Q: The target is a putative Se/S carrier protein-like domain-containing protein from the Terrabacteria group.

Target sequence: MLDGLFTFFASHHAIRADKTLRDAGMESALIAGPKELSPNCGTAVRFDFRERDRALALLATKHVEVDAVHPYTPRTDDWRERRPAWRRTRSR

Starting nanobody, numbered sequentially: QVQLVESGGGLVQAGGSLRLSCAASGFTSPIYGSYWYRQAPGKEREWVAAIMSSTGTTEYADSVKGRFTISRDNAKNTVYLQMNSLKPEDTAVYYCYVLASRSYWGQGTQVTVSA

Co-folded model of the target and the binder:
């Protein structure tokens, strides 16, 4: 379960983090960074929170600077993506 | 309020040793990792060492492997960097960096290694 979140200072760190974890056989996912948790970068990485020490050790050796680590259980749908009809209605 | 207080820097002759400390206080969330970085005049900041809070796993930059040791005292919430066999090229400002629900940086402590 990808119940952890890494946030970053810049998107290139997020991309390198995702690649580094996948290359090591860990699951990860690039996502749009939740504004509350990822104020410095629009891209964040979901990962298995149980693997956090292994993940952080690998990222350190690859010179990936992580801004923050969070336990993260996202909602089953992205409410921002469900709002397109709402946005169109308000424009009318 | 979160504070990171570095200490232990100074002037030392080549071949000597120093021990840096980074005392952490005021954290309301778990600390996931602690790191030392350094920045020499005219150079970019570089990572030196890391220690992971849960397993105690350590990692080192190649330039310091075998000479530097990072450690943590959980009772004091303090991270140490033992620096042995110091060289003039180790001269830099050393920064403590703590990763939790966000990142925190210390103010830095100067290490100067003379020939």
């Amino acid at each position: 379960m990808l119940d952890g979140l890494f946030t970053f200072f810049a998107s290139h760190h997020a991309i390198r983090a995702d690649k580094t974890l996948r290359d090591a056989g860990m699951e990860s996912a690039l996502i749009a960074g939740p504004k509350e948790l990822s104020p410095n970068c629009g891209t964040a990485v979901r990962f298995d929170f149980r693997e956090r020490d292994r993940a952080l050790a690998l990222l350190a050796t690859k010179h990936v600077e992580v801004d923050a680590v969070h336990p993260y259980t996202p909602r089953t749908d992205d409410w921002r993506e469900r709002r397109p009809a709402w946005r169109r209605t308000r424009s009318r | 309020q979160v504070q990171l207080v570095e200490s232990g820097g100074g002037l030392v002759q080549a071949g000597g040793s120093l021990r840096l400390s980074c005392a952490a206080s005021g954290f309301t969330s778990p600390i996931y990792g602690s790191y030392w970085y350094r920045q020499a005049p005219g150079k970019e900041r570089e990572w030196v060492a890391a220690i992971m809070s849960s397993t105690g796993t350590t990692e080192y930059a190649d330039s310091v492997k075998g000479r530097f040791t990072i450690s943590r005292d959980n009772a004091k919430n303090t991270v140490y960097l033992q620096m042995n066999s110091l060289k003039p090229e180790d001269t830099a400002v050393y920064y403590c960096y703590v990763l939790a629900s966000r990142s925190y940086w210390g103010q830095g402590t100067q290490v100067t290694v003379s020939a």

A: All structures here, and all verdicts on whether binding rises, falls or holds, come from computation rather than measurement.

Q: Trial 1 makes Y32V and S103F. The binder's Tyr32 rests against the target's Phe49, Arg52 and Val69, while its Ser103 hydrogen-bonds to target Asp67, including backbone to backbone. What happens?

A: Predicted binding is greatly reduced, and the model cannot place the binder reliably. Valine probably covers less surface than tyrosine, and phenylalanine lacks serine's hydroxyl. The starting design remains the template.

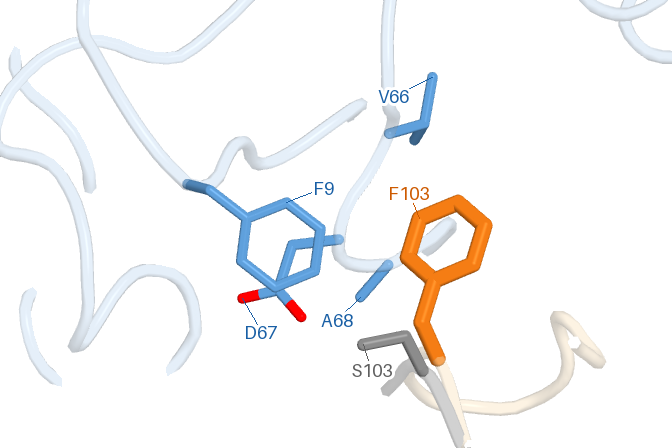
S103F overlaid on the earlier pose near target Asp67, with the old side chain gray, the new orange and target residues blue. Only one of the repeated predictions is pictured each time, with dashes for its possible hydrogen bonds; the description keeps to bonds found in a majority of the models.

Q: Trial 2 pairs Y32N with G56R in CDR2, where glycine only grazes target Asp53.

A: Predicted affinity drops sharply, leaving no dependable pose. Asparagine may be too small and polar to replace the ring, or arginine may crowd the loop.

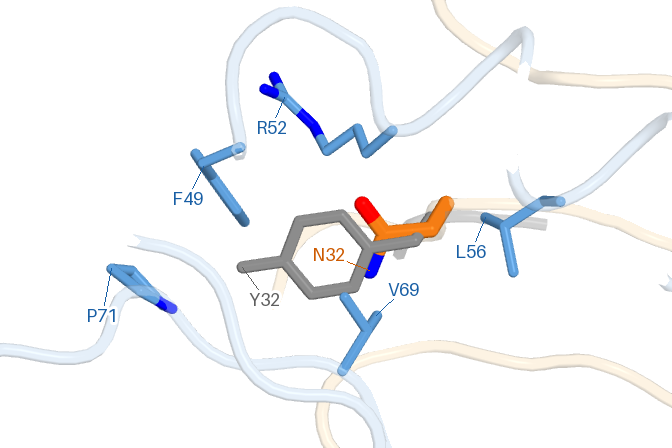
Y32N beside target Phe49, Arg52 and Val69.

Q: Trial 3 makes Y97F and L99F in CDR3. Tyr97 hydrogen-bonds to the backbone of target Val66, and Leu99 lies against target Leu56 and Val66 through Val69.

A: The calculation strongly disfavors the pair, and the docking is uncertain. Tyr97 loses its hydroxyl, and a rigid ring may not fit where leucine does.

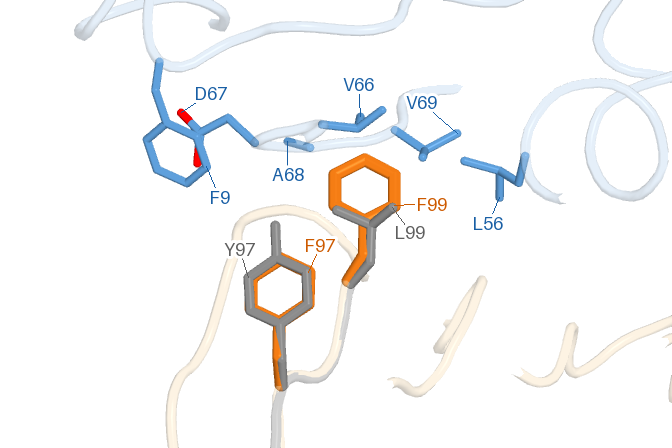
Y97F and L99F overlaid on the earlier pose, near target Leu56 and Val66.

Q: What about S101E and S103P in trial 4? Ser101 brushes target Ala68, Val69 and His70, while Ser103 holds target Asp67.

A: This variant is far less likely to bind, by the model, and has no trustworthy pose. Proline lacks both a backbone NH and a hydroxyl, so it plausibly disrupts the pairing with Asp67.

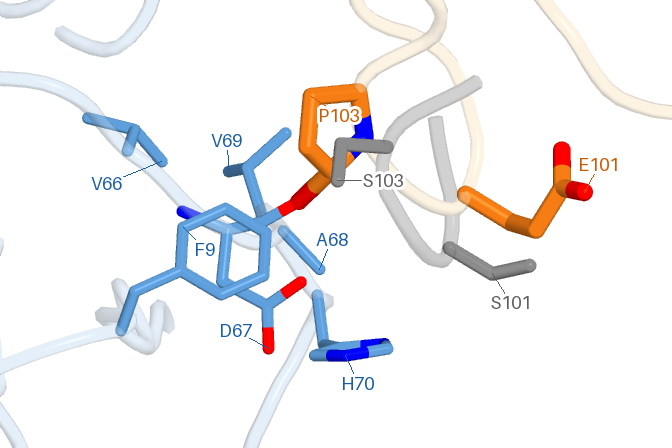
S101E and S103P near target Asp67 and His70.

Q: Trial 5 combines S54T and S101Q. Ser54 makes a backbone hydrogen bond to target Asp53, and Ser101 sits at the interface's edge.

A: They are predicted to diminish binding severely. No reliable complex emerges, and the old contacts do not explain why.

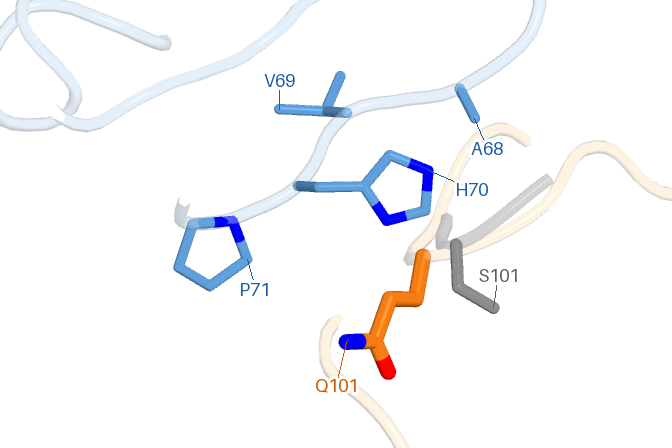
S101Q near target Ala68, Val69 and His70.

Q: Trial 6 tries Y32I, at the ring touching target Phe49, with S53D, at a serine skimming target Asp53.

A: Predicted binding is much reduced, with the binder's placement unresolved. Isoleucine may not reproduce the ring's flat contact, and the new aspartate could repel the target's.

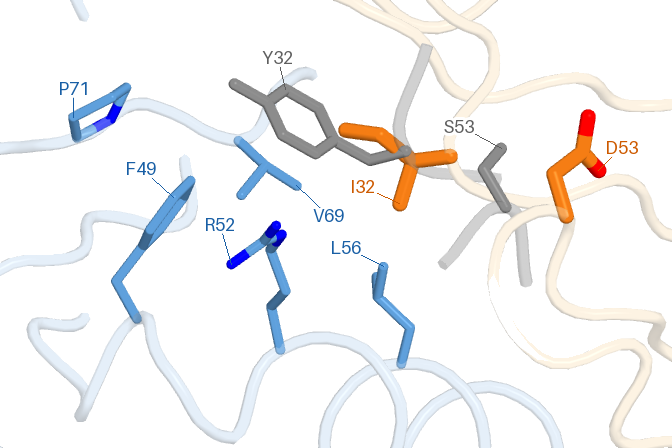
Y32I and S53D, with target Phe49, Arg52 and Val69.

Q: Trial 7 makes M52E and L99H. Met52 lies on target Asp53, Leu56 and Ala57, and Leu99 shares that Leu56.

A: The calculation heavily disfavors them and settles on no clear pose. Both put polar groups against a nonpolar patch, which is probably costly.

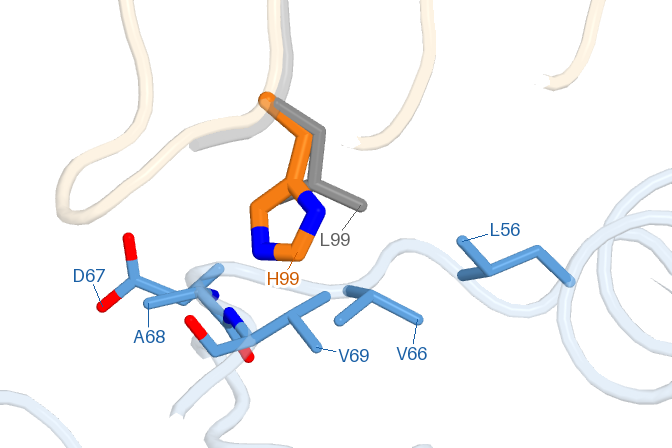
L99H overlaid on the earlier pose, near target Leu56 and Val69.

Q: Trial 8 brings S54R and T57M to CDR2. Ser54 has its backbone bond to target Asp53, and Thr57 hardly reaches target Ala57.

A: Predicted affinity increases, and this becomes the template. The binder's Arg54 keeps that bond and adds one to the backbone of target Arg50, though it sits near the positive target Arg52. Met57 packs against the target's Arg54 and Ala57. Either new reach could account for the gain.

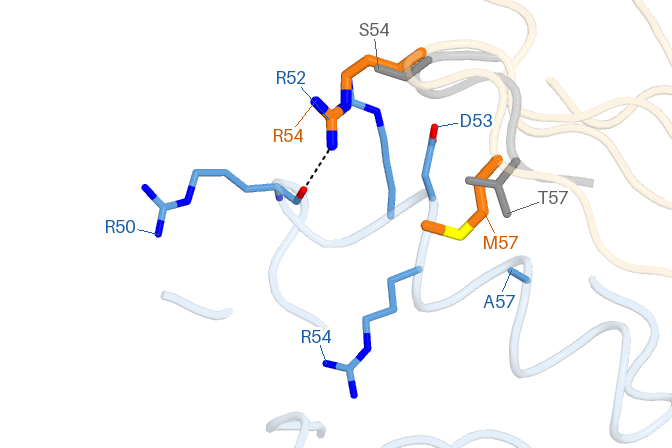
S54R and T57M with target Arg50, Arg52, Asp53, Arg54 and Ala57.

Q: Trial 9 makes G33A and S34T in CDR1, where neither residue has a lasting target contact.

A: Predicted binding is improved, so both mutations join the template. Ala33 just reaches target Leu56, Thr34 makes no steady contact, and the binder's Arg54 loses its bond to target Arg50. The contacts explain little; perhaps the loop is steadier.

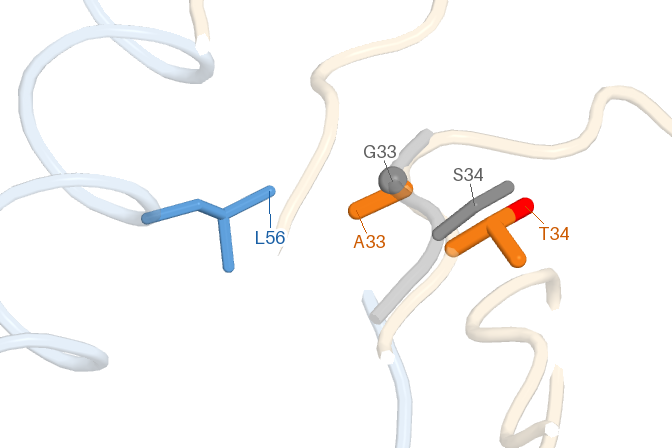
G33A and S34T with target Leu56.

Q: Trial 10 tests E59R and L99N. Glu59 leans on target Ala57 and Thr61, and Leu99 on target Leu56 and the neighboring strand.

A: Predicted affinity decreases steeply, and the pose is uncertain. Asparagine likely packs poorly in leucine's place, though the charge reversal may also matter.

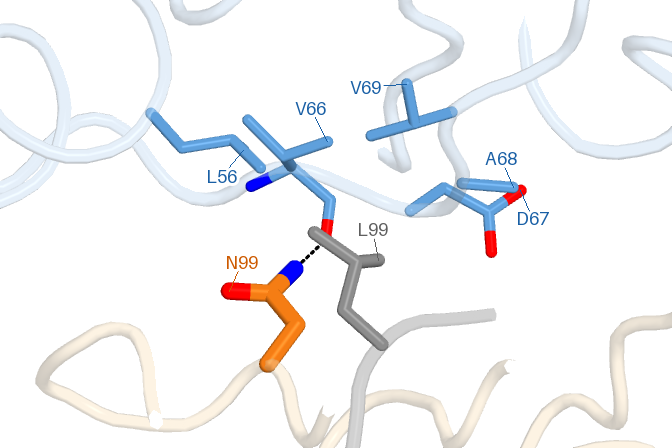
L99N near target Leu56, Val66 and Val69.

Q: Trial 11 makes M57R, where methionine touches the target's Arg54 and Ala57, and S103N, where serine bonds to target Asp67.

A: The pair is strongly disfavored by the calculation. Asn103 still hydrogen-bonds to Asp67 and gains contact with target Phe9. Arg57 keeps Ala57 but loses the target's Arg54, possibly through charge repulsion. Extra contacts at one site do not guarantee a better design.

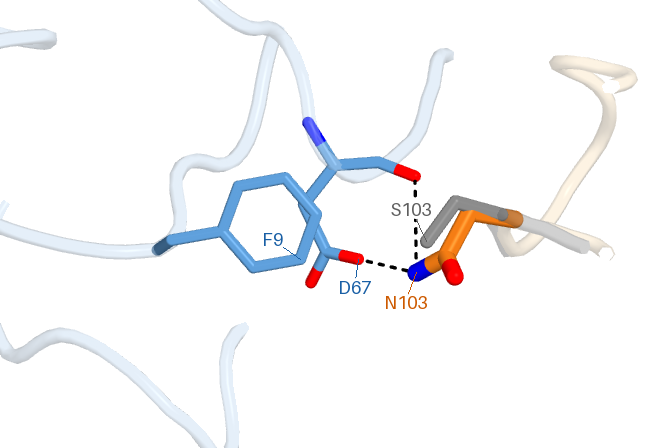
S103N with target Phe9 and Asp67.

Q: Trial 12 revisits Y32V, at the ring on target Phe49, now with S101R, where serine grazes target His70.

A: By the model, binding is much less likely, and no convincing pose appears. The missing ring is again a suspect, although arginine could contribute.

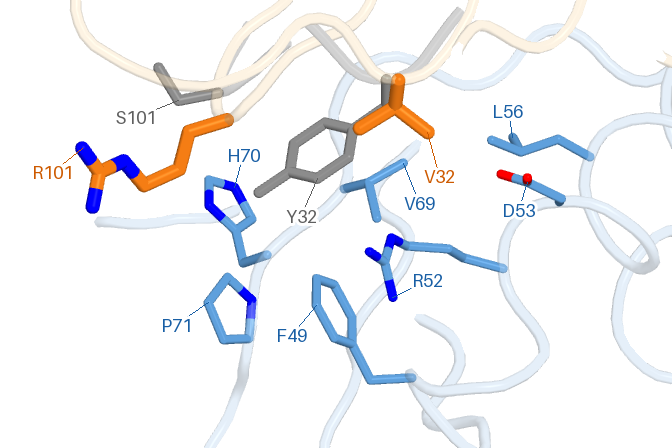
Y32V and S101R near target Phe49, Arg52 and His70.

Q: Trial 13 uses Y32L and S103I, at the residues contacting target Phe49 and Asp67 respectively.

A: Predicted binding is sharply reduced, without a reliable docking. Hydrophobicity alone may not replace tyrosine, and isoleucine's side chain cannot hydrogen-bond to Asp67.

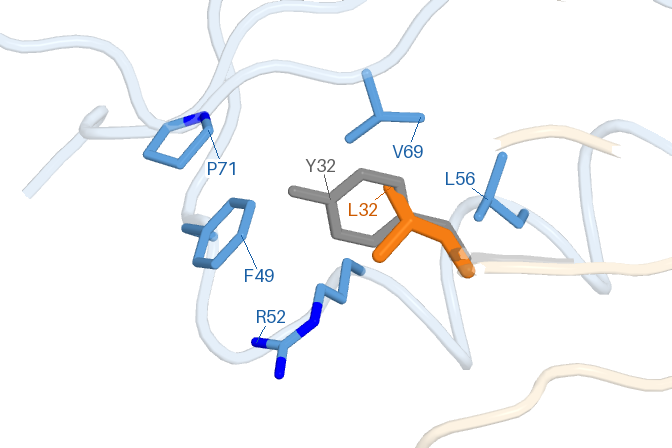
Y32L overlaid on the earlier pose, near target Phe49, Arg52 and Val69.

Q: Trial 14 makes L99Q and S103Q, both at residues lying along the target strand around Asp67.

A: These are predicted to diminish binding greatly, and the arrangement is unclear. Glutamine may be too polar for leucine's site and too long for serine's.

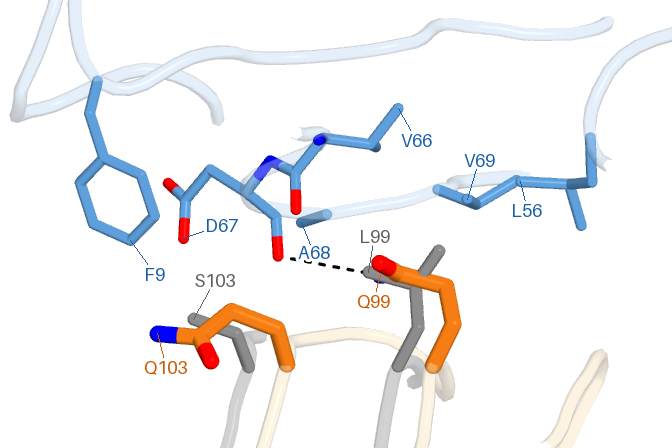
L99Q and S103Q near target Leu56 and Asp67.

Q: Trial 15 makes R54E and S101N. The binder's Arg54 is close to target Arg52, and Ser101 lightly touches target Ala68 through His70.

A: The calculation favors this pair, which enters the template. Glu54 forms a salt bridge with Arg52 and a backbone hydrogen bond to target Asp53, despite sharing that aspartate's charge. Asn101 touches as lightly as serine. Turning repulsion into attraction is the likelier cause, though it is not tested alone.

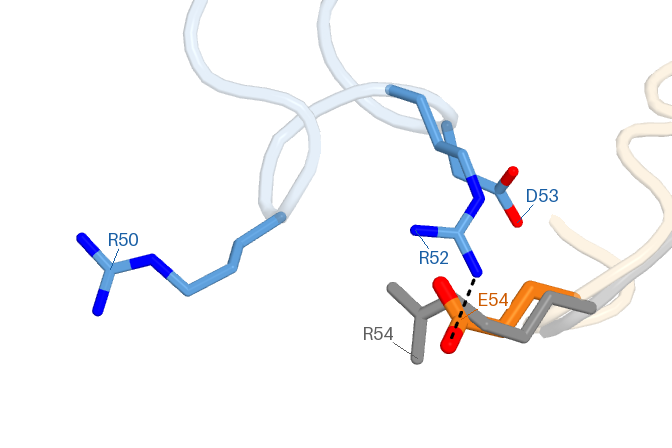
R54E with target Arg50, Arg52 and Asp53.

Q: Trial 16 tries Y35E and A100L. Tyr35 brushes target Leu56 and Ala60, and Ala100 pairs backbones with target Val69.

A: Predicted affinity falls a long way, with no firm pose. A charge beside nonpolar residues may be costly, or leucine's bulk may disturb the backbone pairing.

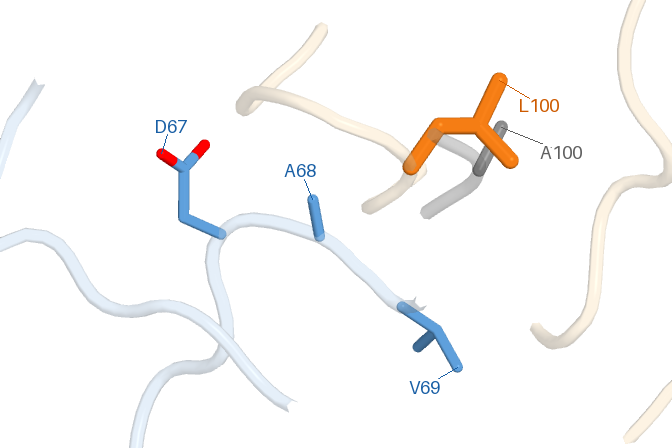
A100L overlaid on the earlier pose, near target Val69.

Q: Trial 17 combines Y35F with L99G, the lightly and the closely packed neighbors of target Leu56.

A: The variant is far less likely to bind, by the model, which cannot dock it with confidence. Glycine presumably leaves a cavity, though the lost tyrosine hydroxyl could also count.

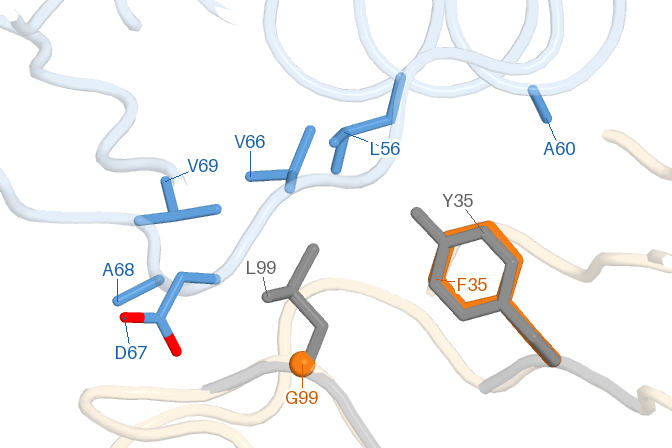
Y35F and L99G overlaid on the earlier pose, near target Leu56, Ala60 and Val69.

Q: Trial 18 makes Y32A, at the ring on target Phe49, and R102D, where arginine skims target Asp67 and Ala68.

A: Predicted binding is drastically reduced, and placement is unreliable. Alanine gives up the ring's packing, and aspartate may repel Asp67.

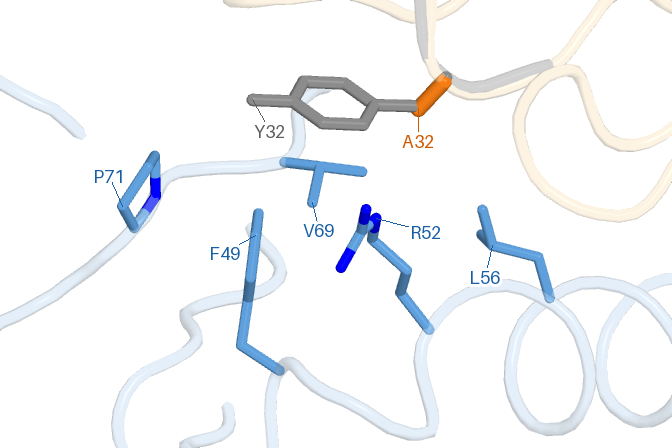
Y32A overlaid on the earlier pose, near target Phe49, Arg52 and Val69.

Q: Trial 19 makes A50S and E54D. Ala50 just meets target Ala60, and Glu54 bridges to target Arg52.

A: The calculation strongly disfavors them and yields no secure pose. Aspartate may be too short for the bridge while remaining near target Asp53, but the serine's part is unknown.

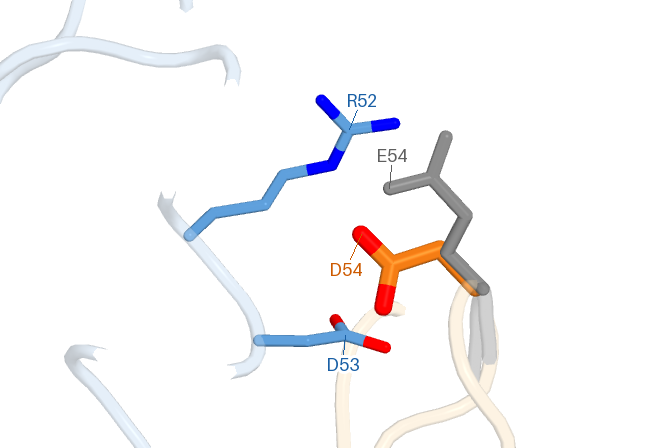
E54D overlaid on the earlier pose, near target Arg52 and Asp53.

Q: Which design is best overall?

A: The template from trial 15, carrying G33A, S34T, S54E, T57M and S101N. Its predicted binding is greatly improved over the start, and its modelled interface is confident.

Final sequence: QVQLVESGGGLVQAGGSLRLSCAASGFTSPIYATYWYRQAPGKEREWVAAIMSETGMTEYADSVKGRFTISRDNAKNTVYLQMNSLKPEDTAVYYCYVLANRSYWGQGTQVTVSA

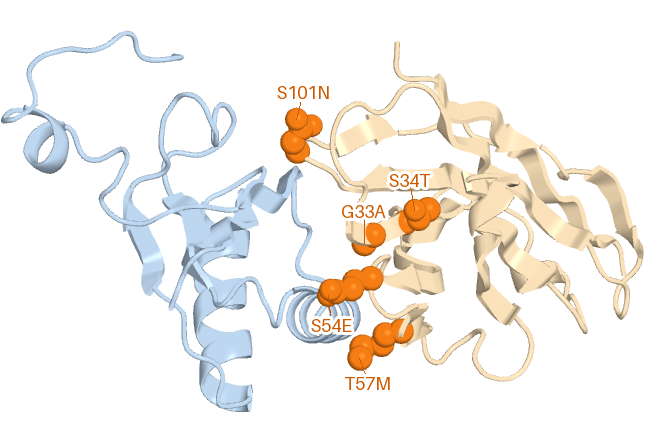
The final complex, with the target pale blue, the binder pale orange and side chains differing from the start as orange spheres.

Q: What does this target want from a binder?

A: The predictions favor keeping the binder's Tyr32 against target Phe49, Arg52 and Val69, and its Leu99 and Met52 around target Leu56. Along the target's strand, they favor Tyr97's hydroxyl at Val66, Ala100's backbone at Val69 and a small Ser103 at Asp67. In CDR2, a long acidic side chain at 54 suits target Arg52, and methionine at 57 suits the helix surface. The binder's Arg45, Trp47 and Thr55, never varied, also contact the target, as does Glu59.

The predictions argue against smaller, nonaromatic residues at 32, polar, aromatic or missing side chains at 99, bulkier residues or proline at 103, and arginine at 57. Because every mutation comes with a partner, these preferences are inferences rather than isolated effects.